# A nanobody against a transposase domain

The target is a transposase IS116/IS110/IS902 C-terminal domain-containing protein from Lactobacillaceae.

Target sequence: MESYNKEIAYIQSKLIKTAVGLDDFKVISSIPGAGQLNSALLLGFTGDIARFDNYKQLNAFLGLDLNRYQSGKYIKGDTINRRGSSQGRAVETDMIRSMLRNQGKIQNHLIDYYYKLKKPPFNKHDKVALIACANHLNRTIINLVHTHQLYNYSKAIH

Starting nanobody: EVQLLESGGGEVQPGGSLRLSCAASGFDFRIMDMSWYRQAPGKQREWVSTIWIAGNTYYAESVKGRFTISRDNAKNTLYLQMSSLRAEDTAVYYCAAALVYNSDSGYVEESDMDYWGQGTLVTVKP

Modelled complex:
Amino acid sequence: MESYNKEIAYIQSKLIKTAVGLDDFKVISSIPGAGQLNSALLLGFTGDIARFDNYKQLNAFLGLDLNRYQSGKYIKGDTINRRGSSQGRAVETDMIRSMLRNQGKIQNHLIDYYYKLKKPPFNKHDKVALIACANHLNRTIINLVHTHQLYNYSKAIH
Amino acid sequence: EVQLLESGGGEVQPGGSLRLSCAASGFDFRIMDMSWYRQAPGKQREWVSTIWIAGNTYYAESVKGRFTISRDNAKNTLYLQMSSLRAEDTAVYYCAAALVYNSDSGYVEESDMDYWGQGTLVTVKP
Repeated sequence: MESYNKEIAYIQSKLIKTAVGLDDFKVISSIPGAGQLNSALLLGFTGDIARFDNYKQLNAFLGLDLNRYQSGKYIKGDTINRRGSSQGRAVETDMIRSMLRNQGKIQNHLIDYYYKLKKPPFNKHDKVALIACANHLNRTIINLVHTHQLYNYSKAIH
Repeated sequence: EVQLLESGGGEVQPGGSLRLSCAASGFDFRIMDMSWYRQAPGKQREWVSTIWIAGNTYYAESVKGRFTISRDNAKNTLYLQMSSLRAEDTAVYYCAAALVYNSDSGYVEESDMDYWGQGTLVTVKP
């Protein structure tokens, strides 16, 4: 059991070492709770983030275009009905879950937004709130990549 | 054989500065997250700072703004620049290395460290 965990950690570390050479890795990983591994995996699925003109294109690519008025006419459980990279969507959802797990140690605007959506008057179901946060994460990522900036909480809440 | 060898400890007056070094050998330094821990007499060892493979840096609240972690991958060396030292900074300081393992923040659990140094004593006089 211990040897399996160490082999996995070694492979993950090698993946991250490779990802360090990508221009956007340091920017994405600067968001508290994004994590080195998930940042590397995300870039593996998206490629060069600069190719997206805006966050809506990135959302569409990842299948994270949350359309609020689709809930009335489609199958009820399909509140996120865009098709895209399910693996990239899963990675971003995992990033949000990690931010929430670490909320006592870290601060970011996505944690703030999650709890806003869980409270009245919004009262969003957990999965809907997580996907909305992933959508918002892409807005943050695109802005930071396009401006060549590392994450700053004071700027992000404006 | 894996070695992490700390140096740079010593006695210093309050408000003073020290620079700790940790020379690494026997493993691929470039794929390790590197950390400093410290243990004051009679207390549990506590996390001080971590620098990721990618260079992202993280600090315990008690040292933020006063300590600076850095690494030189070409020399396989980890550093801790300490300034504005206080009596409560008196401790044995340990270098530690971990492969990336279950960390989604800058904090890495002490039990997840793969390698430890022998420690170097820092004493800040009252």

All structures and binding outcomes here come from prediction, not measurement. Numbering is sequential along each chain, and residues belong to the nanobody unless marked as the target's.

The nanobody starts with all three binding loops against one target helix. In CDR1, I31 rests on target Y10, K14 and K17, while D28 and R30 meet target K17. CDR2 reaches from target I16 to F25, S29, G35 and Q36. CDR3 covers target A9, Y10, S13 and I16, with polar links to target K6 and S98.

## Y58M

With Y58M, the design is predicted to bind far more weakly than the start. Y58 only grazes target S29, yet the methionine variant has no reliable placement. So small a contact does not explain the loss; the ring may support the nanobody's own structure.

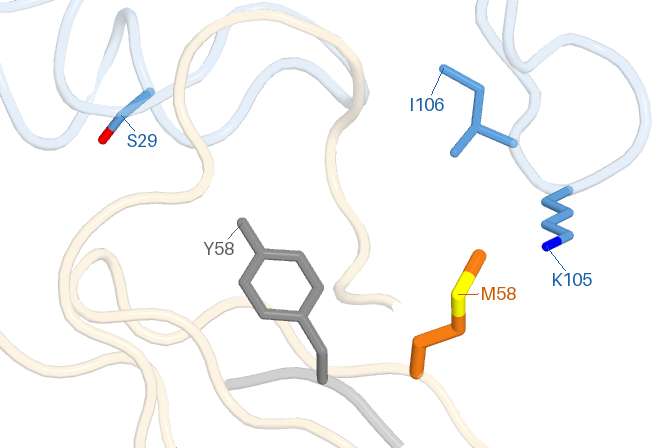
Y58M, with the old side chain gray, the new one orange, and target S29, K105 and I106 blue. Each close-up shows one of several predicted models, with close polar atoms joined by dashes; the text goes by what most predictions agree on, which may be fewer bonds.

## L99D and Y101S

The L99D and Y101S pair greatly underperforms the start in silico. L99 lies against target A9 and Y10, and Y101 against target A9. No dependable pose emerges, perhaps because a carboxylate and a small hydroxyl suit this nonpolar patch poorly.

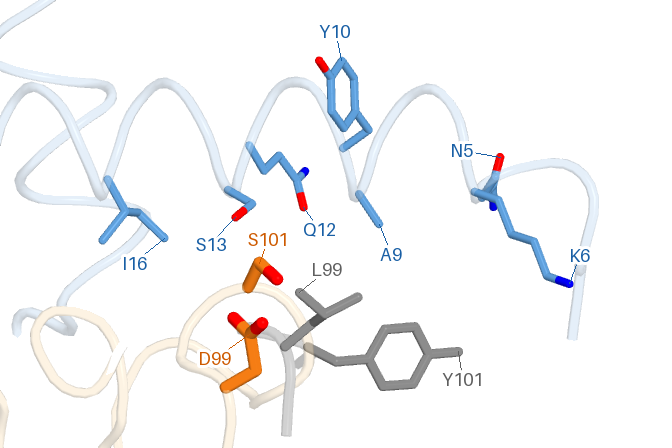
L99D and Y101S, with target residues including A9 and Y10.

## I53V

I53V is inferior to the start by the score. Isoleucine touches target I16 while its backbone hydrogen-bonds to target Q36. Valine, one carbon shorter, may not reach the hydrophobic surface as well, though its placement is uncertain.

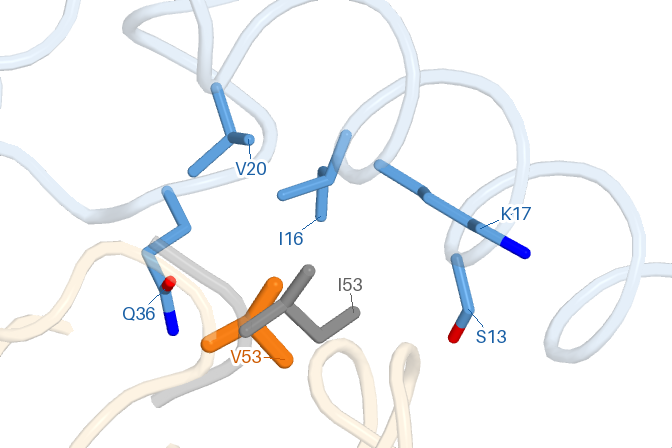
I53V, with target S13, I16, K17, V20 and Q36.

## R30Y, W52N and D104Y

Together, R30Y, W52N and D104Y give a design predicted to bind more weakly than the start. Originally, R30 sits beside the like-charged target K17, W52 covers target G35 and Q36, and D104 hydrogen-bonds to target S98. Losing the broad indole is a plausible cost, but the changes are inseparable and the pose is unresolved.

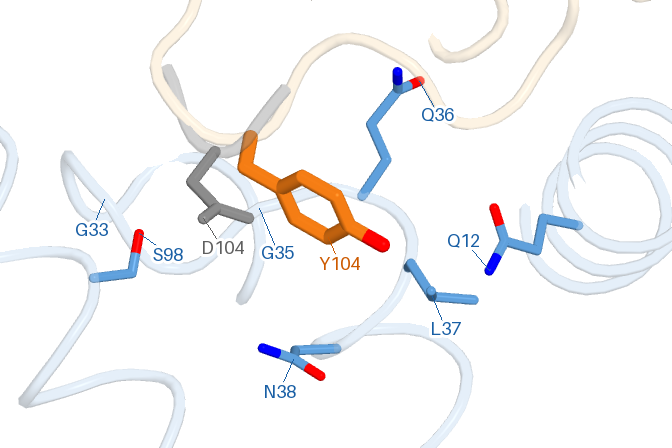
D104Y laid onto the earlier pose, with target residues including G33 and S98.

## D33Q, D104P and Y115H

The combination of D33Q, D104P and Y115H underperforms the start in silico. D33 and D104 hydrogen-bond to target Q36 and S98 respectively, while Y115 has no lasting contact. Altered hydrogen bonding or proline's backbone constraint could matter, but there is no trustworthy pose to judge from.

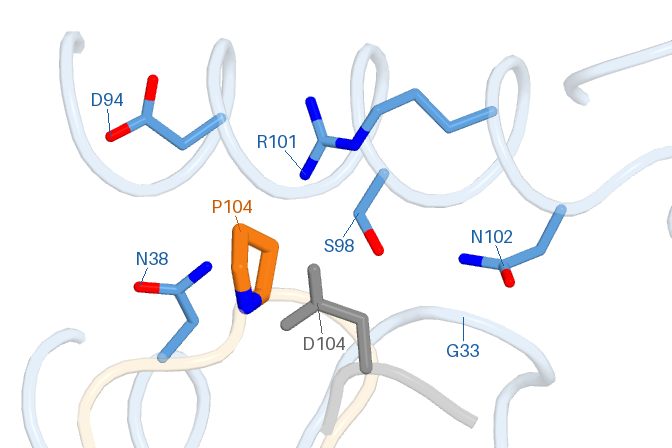
D104P laid onto the earlier pose, with target residues including S98 and N102.

## I53L and V100I

With I53L and V100I, the design is about level with the start by the score. L53 keeps target I16 and adds K17, but loses its backbone bond to target Q36. I100 retains target S13 and I16 and extends to A9 and Q12. The broken salt bridge between D28 and target K17 may help cancel this added packing. Neither change is kept.

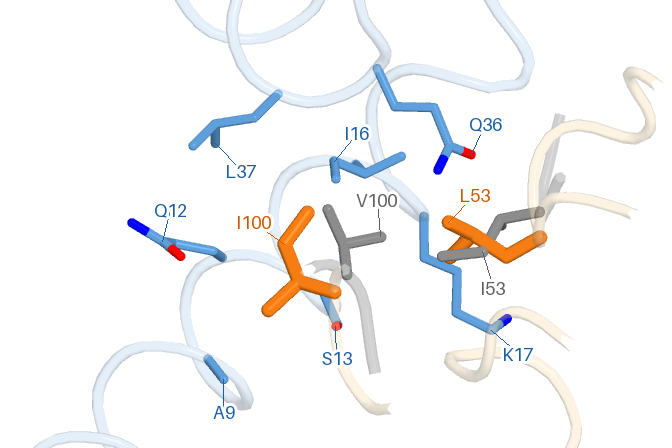
I53L and V100I, with target residues including A9, S13, I16 and K17.

## R30D and D114N

The design carrying R30D and D114N is predicted to bind more tightly than the start. D30 still lies against target K17, now with the opposite charge. N114 gives up the salt bridge to target K6, and the links from D28 to target K17 and N56 to target S29 also disappear. Relief of charge repulsion plausibly outweighs these losses, although neither change is tested alone. This becomes the best design so far.

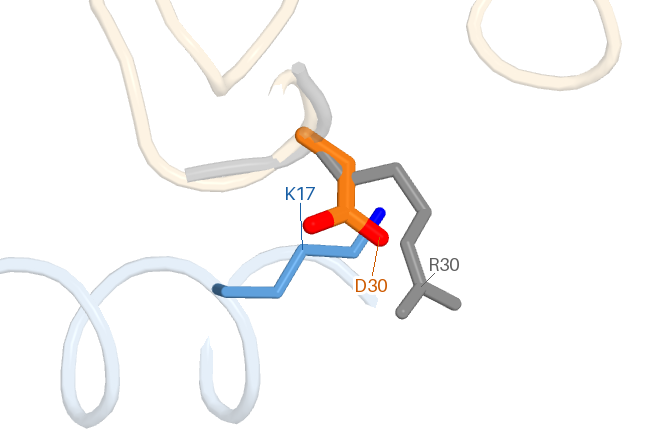
R30D, with target K17.

## L99M

L99M is inferior by the score to the best design so far. Methionine keeps target A9 but trades target Y10 for K6. I31 loses target K14 and K17, while N56 regains target S29. The longer side chain may disturb the seating along the helix, though the contacts do not settle the cause.

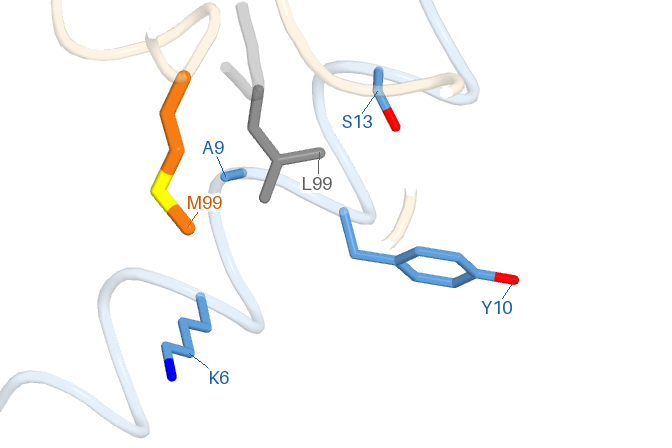
L99M, with target K6, A9, Y10 and S13.

## I53G, A54G and D104E

With I53G, A54G and D104E, the design is predicted to bind far more weakly than the best so far. Beforehand, I53 touches target S13, I16 and K17, A54 touches target F25, and D104 bonds to target G33, S98 and N102. The variant cannot be placed reliably. Adjacent glycines remove nonpolar surface and may loosen CDR2, though the longer glutamate could also contribute.

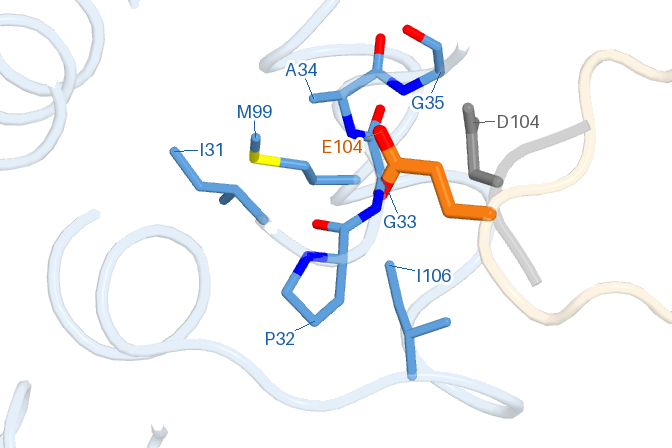
D104E laid onto the earlier pose, with target residues including G33, M99 and I106.

## I31F

In silico, I31F underperforms the best design so far. The ring keeps target Y10, S13 and K17 but misses K14. W52 and Y107 gain packing, whereas L99 leaves target Y10 and hydrogen bonds to target S13 and S98 vanish. Phenylalanine may be too bulky to fit without displacing other contacts.

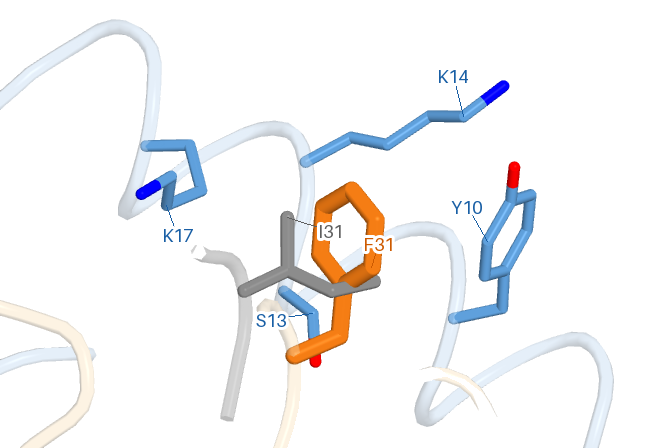
I31F, with target Y10, S13, K14 and K17.

## D30E, I31V and D104S

The set D30E, I31V and D104S is inferior by the score to the best design so far. E30 forms a salt bridge with target K17, while V31 loses that lysine and makes a backbone bond to target S13. S104 retains only target S98, and S105 leaves target K105. The new polar contacts apparently fail to compensate for the losses.

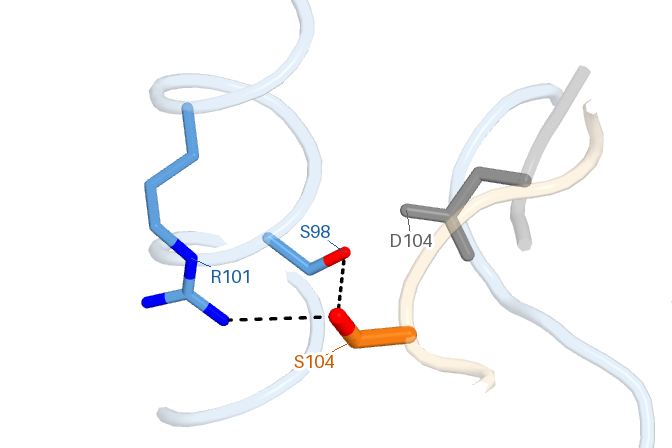
D104S, with the old binder laid onto the new pose beside target S98 and R101.

## L99G and D104S

L99G with D104S performs about as well in silico as the best design so far. Glycine abandons target A9 and Y10, and I31 loses much of its packing. S104 holds target G33 and N102 but not S98. New contacts from W52 to target G35 and Y107 to target K105 may compensate. The leucine appears dispensable here, but neither change is carried forward.

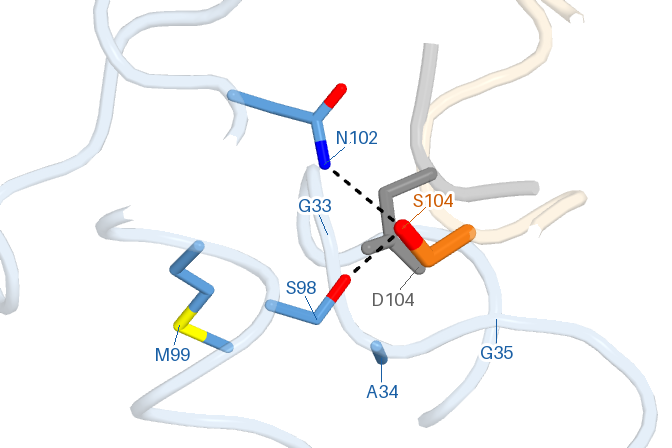
D104S, with target residues including G33, S98 and N102.

## W52Y

The W52Y design is predicted to bind far more weakly than the best so far. Tryptophan rests on target Q36, and with tyrosine no convincing pose is found. Aromatic character alone seems insufficient, suggesting that the indole's size and shape matter.

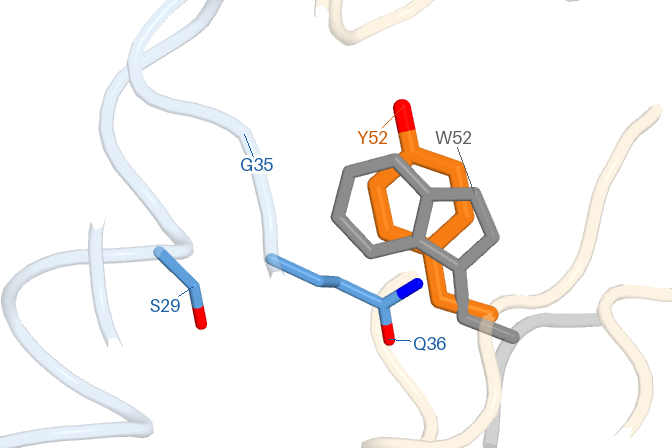
W52Y, with target S29, G35 and Q36.

## Y58F, S103G and D104N

Combined, Y58F, S103G and D104N outperform the best design so far in silico. Positions 58 and 103 have no persistent contact before or after, and N104 releases target G33, S98 and N102. The pose shifts: S105 leaves target K105, while Y107 bonds to the backbone of target G33 and rests on target N102. A more flexible, less charged CDR3 may let tyrosine take over this patch, but no change earns individual credit. All three are kept.

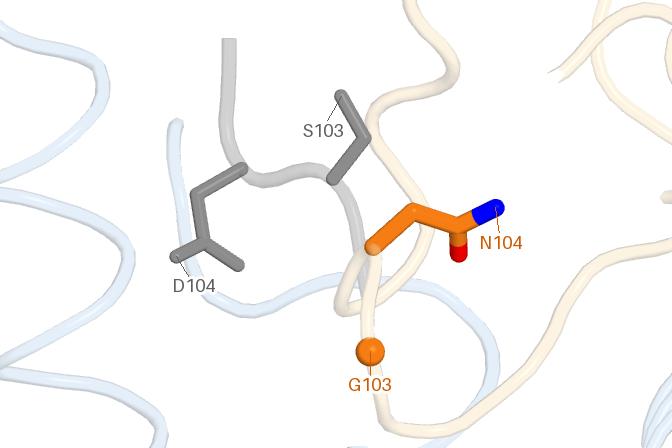
D104N and S103G, with the old binder laid onto the new pose.

## V108Y

V108Y is superior by the score to the best design so far. Valine has no stable contact, and tyrosine merely brushes target K105. As the pose shifts, D28 meets target Y10, N56 bonds to target S29 and V100 reaches target A9. D30 loses packing against target K17, and I31 loses target K14 and a backbone bond to target S13. The benefit may come from this reseating, since the ring's own contact explains little. The change is kept.

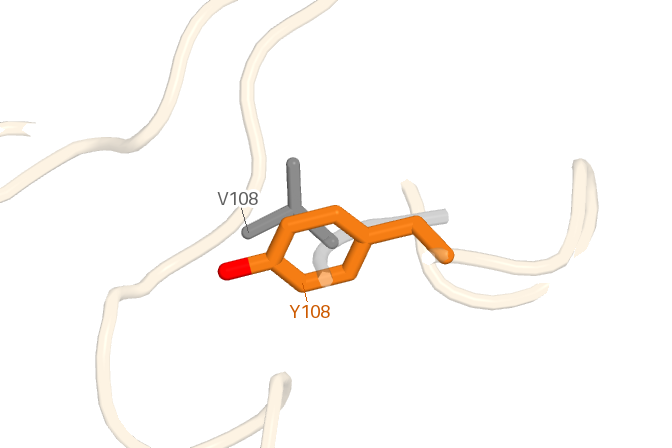
The V108Y change in close-up.

## What this target favors

The best design overall carries R30D, Y58F, S103G, D104N, V108Y and D114N. It is predicted to bind far more tightly than the start, with moderate confidence in the modelled interface.

Final sequence: EVQLLESGGGEVQPGGSLRLSCAASGFDFDIMDMSWYRQAPGKQREWVSTIWIAGNTFYAESVKGRFTISRDNAKNTLYLQMSSLRAEDTAVYYCAAALVYNGNSGYYEESDMNYWGQGTLVTVKP

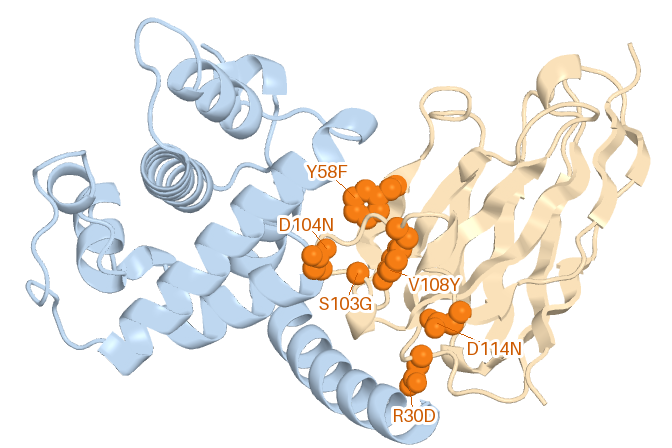
The final complex, with the target pale blue, the binder pale orange and side chains differing from the start as orange spheres.

The predictions favor medium-sized aliphatic side chains along the target helix: I31 against target A9, Y10 and S13, I53 against target S13 and I16, and V100 against target A9. Beside them, they favor tryptophan at 52 over target G35 and Q36, with A54 against target F25.

Around this core, the favored design pairs acidic D30 and E109 with target K17 and K105, and hydrogen-bonds D28, D33, N56 and S105 to target Y10, Q36, S29 and N102. Y107 covers target N102 and I106. Aromatic residues at 58 and 108 appear useful despite little direct contact, while 104 and 114 need not be acidic.

The predictions argue against shrinking W52 or I53, placing phenylalanine at 31, or using methionine at 58 or 99. Less certainly, because the changes come in groups, they disfavor a positive charge beside target K17 and small polar replacements at 99 and 101 together.